Scientist: The starting design is a 77-residue minibinder: SEEARDRAEIEADEPKLSNQSIEDTFRIMAIIFFRPDPNADQSPEAVRARRKKKRRLMRELLAFLLEEQEEEEAAQQ

Its target is a PIN domain-containing protein from the TACK group: MVASQKKKEPLKLILDSNSFFIPLEFKIDIFEELKKLLNRNIEFILLSPVKQELEVLSRKNISKKSRYAKFALQLSEKCKTVSIKDFGEPVDDLILRIAKEWNTPVFTNDRTLKKRLRDISVPVIYLRQKSRLDVDGSIS

Predicted starting complex, target first:
């Protein structure tokens, strides 16, 4: 099918906050690996409540995670931050709502979030075997 | 690229928390941080500011990785 050839818009991809820790923990350039895996131009999307979660964590400087969060926040600058109205819901619920509403895949390393996304037919990109990225679902 | 794939295979075989592991983390983060962004402000002032911030962040990262190595060595006594 060649109908999609004339729509060379970048593929939108939502990243959760844990995704930005993968380069530090597993030594993987997630941005290049996502582009290679999907073989398309990608627009990396950071929902504003997810960015805020990282910002809060980065300011604490108490735990190892909070110290890594400074570097994760810098990595998140590769994404387009999108302002989203926060109705007081947990961040994972927000990701589910927005990904379904936009019909947009999600990159996450959180097994619980992955299962919830797949249950509502949202495609998920995830880290397999601590070494490479893979897709669960169909991305067109 | 084939070069990146070959490097990843070698690095995946090594244990964590060695000097090589720190160098590999540092290298990956540097590659990402210093990757050119064609959409960024290219004025000399913006370029200098971004480089200065990135250099500062990389120095802080190295210090943090070395602290993590020392803490893990102490925990394995």
């Amino acid at each position: 099918m060649v109908a999609s050839q004339k729509k060379k818009e970048p593929l939108k991809l939502i990243l959760d906050s844990n995704s930005f820790f993968i380069p530090l923990e597993f030594k993987i350039d997630i941005f290049e690996e996502l582009k290679k895996l999907l073989n398309r131009n990608i627009e990396f999307i950071l929902l504003s409540p997810v960015k805020q979660e990282l910002e809060v964590l980065s300011r604490k400087n108490i735990s190892k995670k909070s110290r890594y969060a400074k570097f994760a926040l810098q990595l998140s600058e590769k994404c387009k931050t999108v302002s989203i109205k926060d109705f007081g819901e947990p961040v994972d619920d927000l990701i589910l709502r927005i990904a379904k509403e936009w019909n947009t895949p999600v990159f996450t390393n959180d097994r619980t979030l992955k299962k919830r996304l797949r249950d509502i037919s949202v495609p998920v990109i995830y880290l397999r075997q601590k070494s490479r990225l893979d897709v669960d679902g169909s991305i067109s | 690229s084939e070069e990146a794939r070959d490097r990843a295979e070698i690095e995946a075989d090594e244990p964590k928390l060695s000097n090589q592991s720190i160098e590999d983390t540092f290298r990956i983060m540097a590659i990402i941080f210093f990757r050119p962004d064609p959409n960024a402000d290219q004025s000399p002032e913006a370029v200098r500011a971004r480089r200065k911030k990135k250099r500062r962040l990389m120095r802080e990262l190295l210090a943090f990785l070395l602290e993590e190595q020392e803490e893990e060595e102490a925990a394995q006594q």

How do they fit together?

Colleague: The binder's second helix lays Thr25, Met29, Ile32 and Phe33 over a hydrophobic patch formed by target Pro23, Leu24, Phe31 and Leu75. Its third helix covers target Tyr68 and Phe71, with salt bridges around the edges. All structures and binding effects here are computed predictions, not experimental measurements.

Scientist: What happens with aspartate 13 to leucine and glutamate 68 to tyrosine? Asp13 has no lasting target contact, while Glu68 pairs with target Lys64.

Colleague: The design is predicted to bind better and becomes the best design so far. Binder Tyr68 rests against target Lys64 without the salt bridge, and Leu13 stays off the interface, so the contacts don't explain the gain.

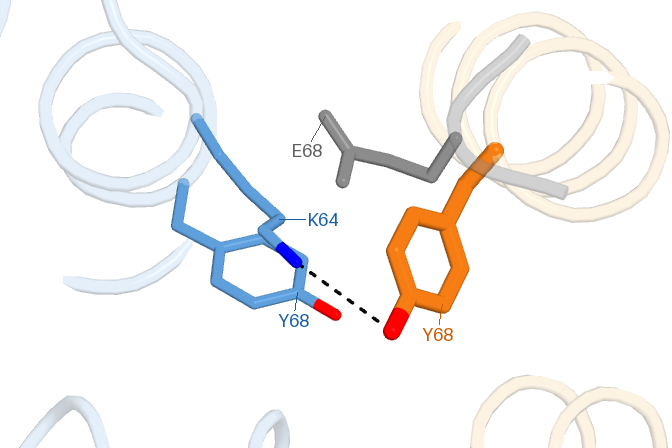
Glutamate 68 to tyrosine near target Lys64 and Tyr68, with the old side chain gray, the new one orange and target residues blue. Dashes in these pictures mark polar contacts in a single prediction; the text follows the consensus of the predictions, so the two can differ.

Scientist: Building on that, what about leucine 57 to aspartate, leucine 61 to phenylalanine and glutamate 67 to tyrosine? The originals meet target Gln74, Phe71 and Arg67, respectively.

Colleague: Predicted affinity falls sharply, and the mutations are dropped. Phe61 reaches target Leu24, but Asp57 sits near target Glu77 and Tyr67 gives up a salt bridge. Repulsion and lost charge pairing may both contribute.

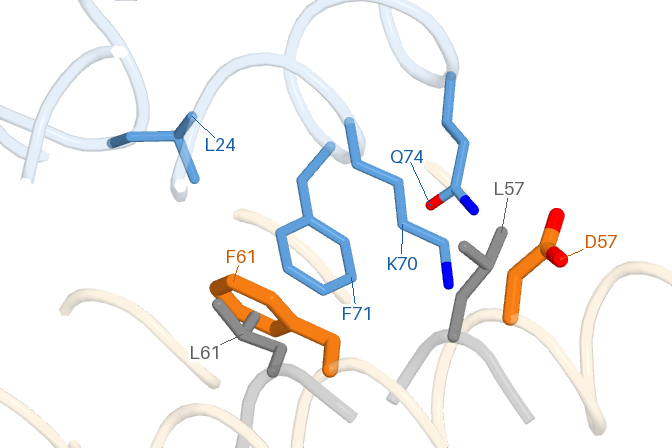
Leucine 57 to aspartate and leucine 61 to phenylalanine, near target Leu24, Phe71 and Gln74.

Scientist: And isoleucine 32 to methionine, leucine 57 to threonine and leucine 65 to tyrosine? Ile32 sits in the hydrophobic patch, Leu57 touches target Gln74, and Leu65 grazes target Tyr68.

Colleague: A large predicted loss, so none is kept. Met32 retains isoleucine's partners, but Thr57 and Tyr65 hardly reach the target, and binder Glu60 loses its salt bridge. The third helix may be less well seated.

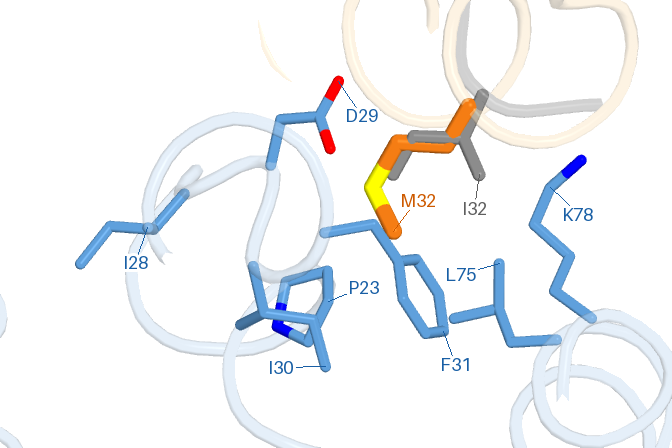
Isoleucine 32 to methionine among target Pro23, Asp29, Phe31 and Leu75.

Scientist: Binder Ile28 lies against target Lys27 and Asp29, and Leu57 against target Gln74. How about isoleucine 28 to lysine with leucine 57 to phenylalanine?

Colleague: That design is predicted to bind much worse and is set aside. Phe57 adds contact with target Phe71, but the binder shifts, and Lys28 touches only target Lys27. A positive charge may be unwelcome beside that lysine.

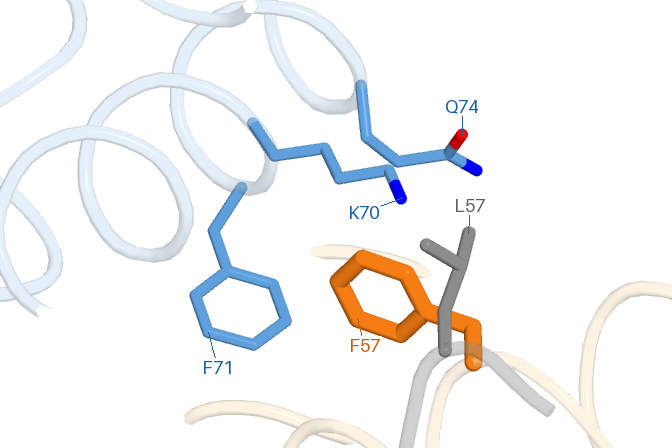
Leucine 57 to phenylalanine beside target Lys70, Phe71 and Gln74.

Scientist: What of serine 21 to glutamate and leucine 61 to alanine? Ser21 hydrogen-bonds to target Lys27, and Leu61 leans on target Phe71.

Colleague: They are predicted to diminish binding greatly, and neither stays. Glu21 forms a salt bridge with target Lys27 and a hydrogen bond with target Tyr68, yet the binder moves. Ala61 still touches target Phe71 but may be too small to brace the helix.

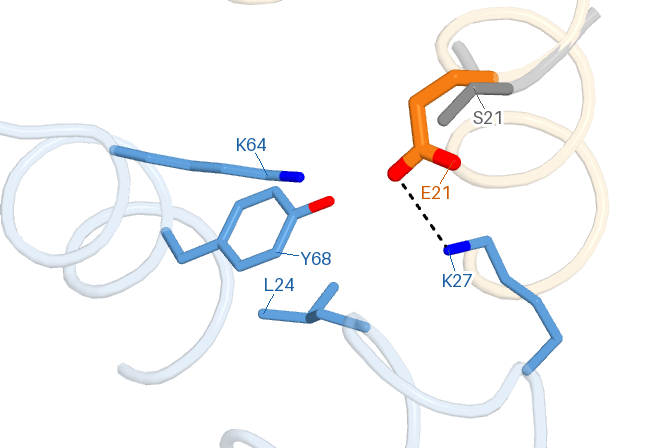
Serine 21 to glutamate near target Lys27 and Tyr68, with the old binder overlaid on the new pose.

Scientist: Take isoleucine 22 to lysine, phenylalanine 64 to isoleucine and tyrosine 68 to glutamate. Ile22 has no regular partner, Phe64 touches target Lys64, Arg67 and Tyr68, and binder Tyr68 touches that same lysine.

Colleague: Predicted affinity rises, making this the best design so far. Ile64 meets target Tyr68 and Phe71, the restored Glu68 hydrogen-bonds to that tyrosine, and Lys22 stays clear. Binder Thr25 also gains a hydrogen bond to the backbone of target Leu24. A closer fit around the target's rings may help, though no mutation is isolated.

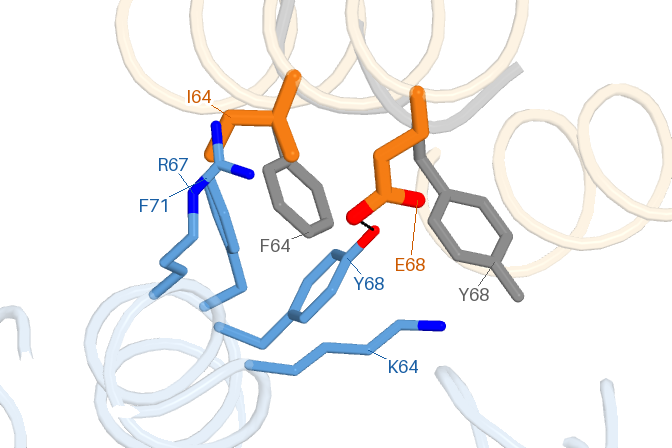
Phenylalanine 64 to isoleucine and tyrosine 68 to glutamate, near target Lys64, Arg67, Tyr68 and Phe71.

Scientist: How about serine 21 to arginine, methionine 29 to phenylalanine and phenylalanine 33 to proline? Ser21 bonds to target Lys27, Met29 contacts target Leu24 and Leu75, and Phe33 covers target Gln74 and Leu75.

Colleague: The predicted loss is large, and all are discarded. In a shifted pose, Arg21 nears the like-charged target Lys27, Phe29 has no stable contact, and Pro33 meets target Glu77 and Lys78. Repulsion and disrupted hydrophobic packing are plausible causes.

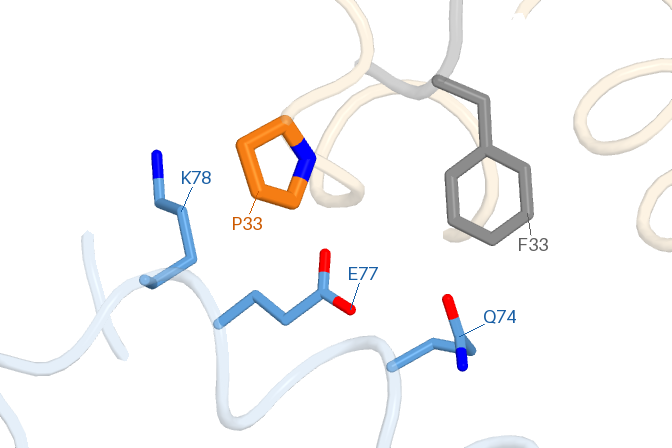
Phenylalanine 33 to proline near target Gln74, Glu77 and Lys78, with the old binder overlaid on the new pose.

Scientist: And phenylalanine 33 to leucine with leucine 61 to phenylalanine? Phe33 lies on target Gln74 and Leu75, Leu61 on target Tyr68 and Phe71.

Colleague: This is predicted to bind worse and isn't kept. Leu33 only brushes the target, while Phe61 trades target Tyr68 for Leu24. Leucine may lack the reach needed at position 33.

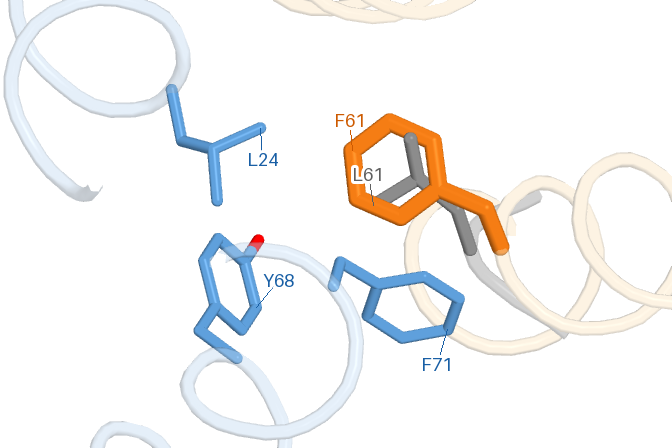
Leucine 61 to phenylalanine among target Leu24, Tyr68 and Phe71.

Scientist: What about serine 21 to asparagine and isoleucine 64 to histidine? The serine bonds to target Lys27, and the isoleucine touches target Tyr68 and Phe71.

Colleague: Predicted affinity falls, so both are dropped. His64 keeps those partners and hydrogen-bonds to the backbone of target Arg67, but Asn21 disengages and the binder shifts, taking Thr25 off target Leu24. Those losses seem to outweigh the new bond.

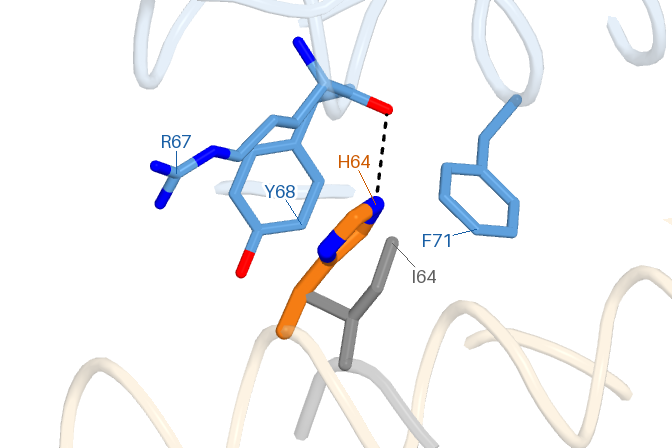
Isoleucine 64 to histidine beside target Arg67, Tyr68 and Phe71.

Scientist: Binder Ile28 spans target Lys27, Ile28 and Asp29, and binder Ile32 occupies the hydrophobic patch. What follows from isoleucine 28 to arginine and isoleucine 32 to asparagine?

Colleague: A steep predicted loss, so the isoleucines stay. The binder repositions, with Arg28 finding no steady partner and Asn32 skimming target Asp29. Polar side chains probably cannot replace the nonpolar packing here.

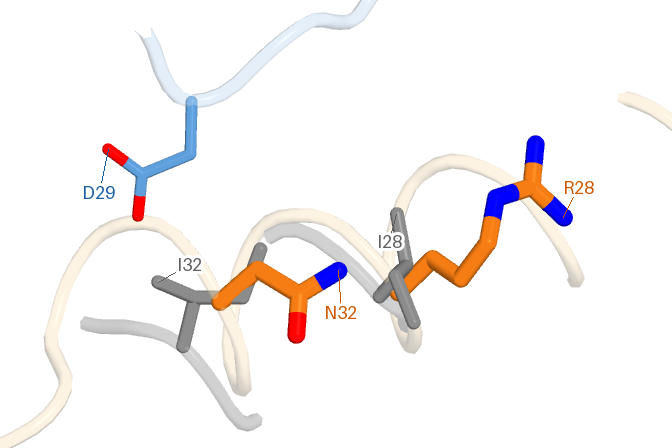
Isoleucine 28 to arginine and isoleucine 32 to asparagine near target Asp29, with the old binder overlaid on the new pose.

Scientist: And glutamate 23 to arginine with isoleucine 64 to leucine? Glu23 is off the interface, while Ile64 meets target Tyr68 and Phe71.

Colleague: The pair is predicted to boost binding, giving the best design so far. Leu64 lies against target Arg67 and Tyr68, and binder Leu65 now reaches that tyrosine too. Leucine generally suits helices better than isoleucine, which may help, although Arg23 could contribute without touching the target.

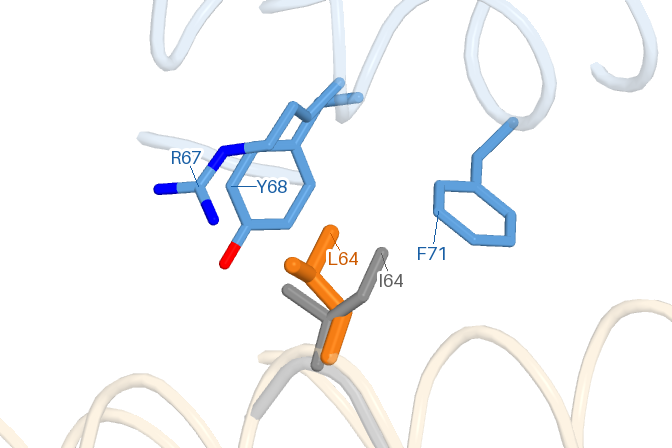
Isoleucine 64 to leucine beside target Arg67, Tyr68 and Phe71.

Scientist: Consider threonine 25 to tryptophan, isoleucine 28 to phenylalanine and isoleucine 31 to methionine. Thr25 bonds to target Leu24, binder Ile28 spans target Lys27 through Asp29, and Ile31 grazes that aspartate.

Colleague: The design is predicted to bind far worse and is discarded. Both rings find contacts and Met31 remains marginal, but Trp25 lacks threonine's hydrogen bond, and binder Ile32 loses target Pro23 and Phe31. The added bulk may pry it away.

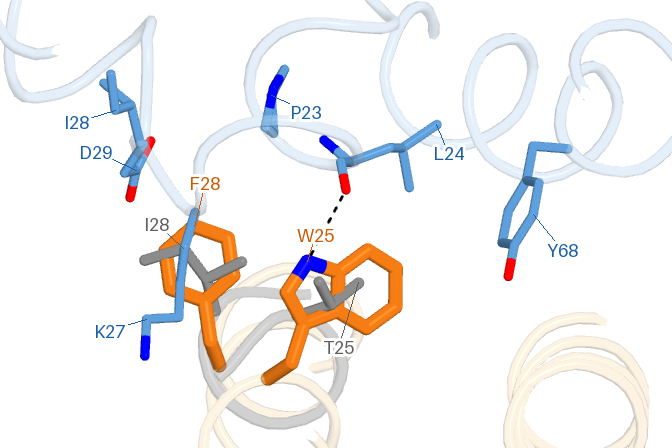
Threonine 25 to tryptophan and isoleucine 28 to phenylalanine, near target Pro23, Leu24, Lys27 and Asp29.

Scientist: What about aspartate 24 to lysine, glutamate 60 to proline and leucine 65 to aspartate? Asp24 touches target Lys27, Glu60 pairs with target Lys70, and Leu65 meets target Tyr68.

Colleague: Predicted affinity falls steeply, and none carries forward. The binder cannot be placed reliably, so its contacts are unknown. Proline may break the third helix, and both new charges could suit their surroundings poorly.

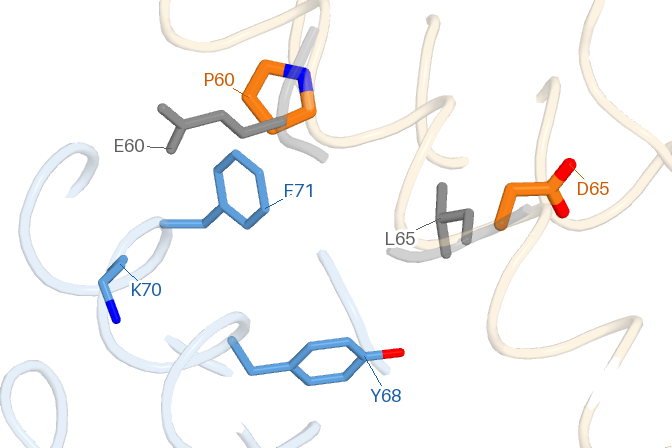
Glutamate 60 to proline and leucine 65 to aspartate, with target Tyr68, Lys70 and Phe71.

Scientist: And threonine 25 to phenylalanine with leucine 64 to isoleucine? Thr25 holds target Leu24, while Leu64 contacts target Arg67 and Tyr68.

Colleague: They bring a large predicted loss and are dropped. Ile64 keeps both partners, but Phe25 has no lasting contact and the binder shifts. Since an earlier best design tolerates Ile64, the ring at position 25 is the likelier cause.

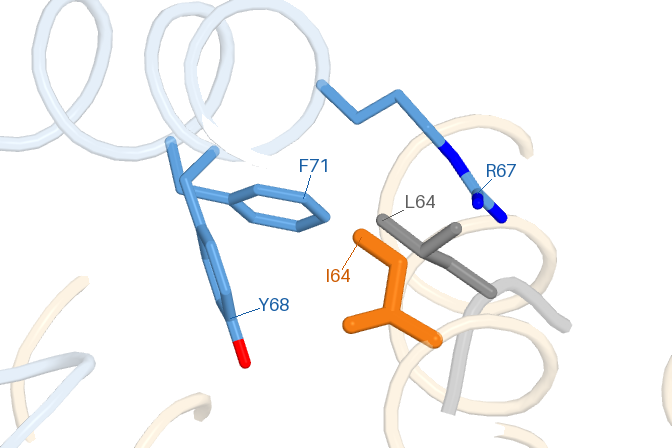
Leucine 64 to isoleucine beside target Arg67, Tyr68 and Phe71.

Scientist: How do isoleucine 32 to valine, arginine 35 to lysine and leucine 61 to valine fare? Ile32 sits in the patch, Arg35 pairs with target Asp29 and Glu32, and Leu61 touches target Tyr68 and Phe71.

Colleague: They are predicted to diminish binding and aren't retained. Lys35 preserves both salt bridges, but Val32 loses target Pro23 and Phe31, and Val61 loses target Tyr68. Valine appears too short for these sites.

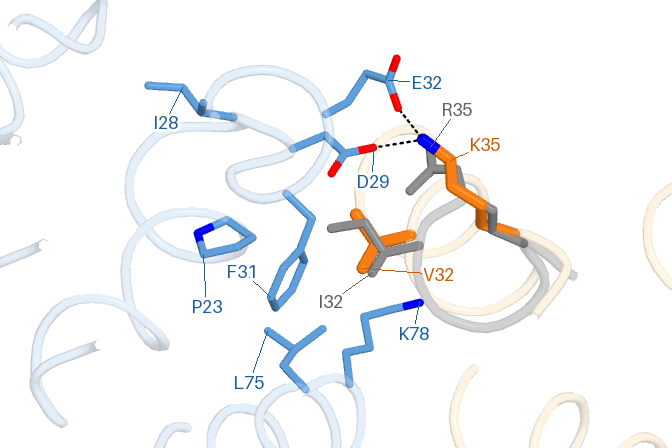
Isoleucine 32 to valine and arginine 35 to lysine, near target Pro23, Asp29, Phe31 and Glu32.

Scientist: Binder Met29 contacts target Leu24 and Leu75, and Glu60 pairs with target Lys70. What about methionine 29 to arginine and glutamate 60 to glutamine?

Colleague: This design is predicted to bind much worse, so neither stays. Arg29 hydrogen-bonds to target Tyr68 and the Leu24 backbone but leaves Leu75, while Gln60 loses the salt bridge. Placing a charge in a hydrophobic site probably costs more than the new bonds return.

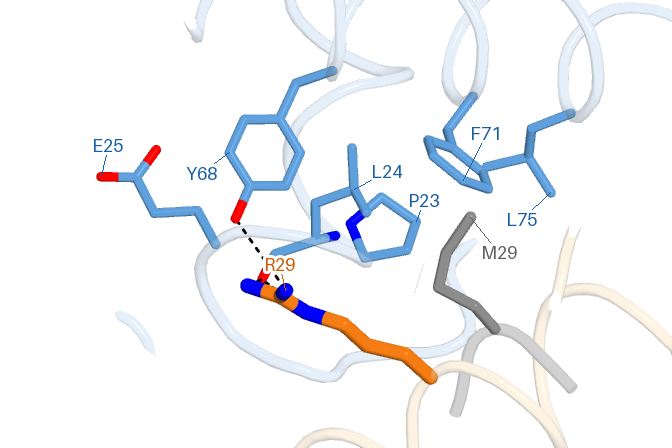
Methionine 29 to arginine among target Leu24, Tyr68 and Leu75.

Scientist: And glutamate 11 to aspartate with isoleucine 31 to proline? Glu11 has no steady target partner, and Ile31 only skims target Asp29.

Colleague: A predicted loss, so both are left out. Neither new residue holds the target, yet binder Thr25 loses its hydrogen bond. Proline may distort the second helix and disturb contacts at a distance.

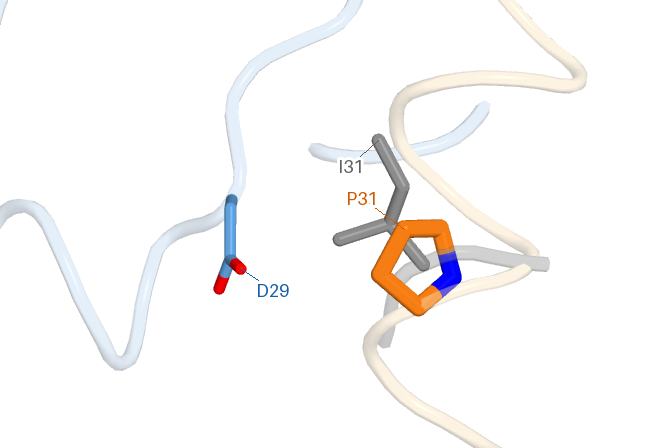
Isoleucine 31 to proline near target Asp29.

Scientist: Which design ranks highest overall?

Colleague: The one carrying aspartate 13 to leucine, isoleucine 22 to lysine, glutamate 23 to arginine and phenylalanine 64 to leucine. It is predicted to bind far better than the start, with a confidently modelled interface, although only Leu64 among these residues contacts the target steadily.

Its sequence is: SEEARDRAEIEALEPKLSNQSKRDTFRIMAIIFFRPDPNADQSPEAVRARRKKKRRLMRELLALLLEEQEEEEAAQQ

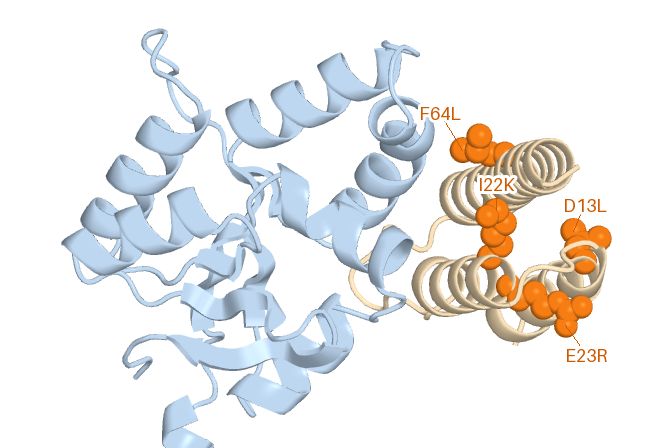
The final complex, with the target pale blue, the binder pale orange and side chains that differ from the start as orange spheres.

Scientist: So what does this target want from a binder?

Colleague: The predictions favor two intact helices with well-fitted nonpolar side chains. On the second helix, binder Ile28, Met29, Ile32 and Phe33 cover the region around target Pro23, Leu24 and Leu75. On the third, leucines at 57, 61, 64 and 65 surround target Tyr68 and Phe71.

At the rim, they favor small polar residues, Ser21 and Thr25, for hydrogen bonds. They also favor complementary charges: binder Arg35 for target Asp29 and Glu32, and binder Glu60, Glu67 and Glu68 for target Lys70, Arg67 and Lys64.

Because the mutations come in groups, individual rules remain inferences. Still, the predictions argue against prolines in the binding helices, polar or charged residues at binder positions 28, 29 and 32, bulky rings at 25, and shorter side chains at 32, 33 and 61.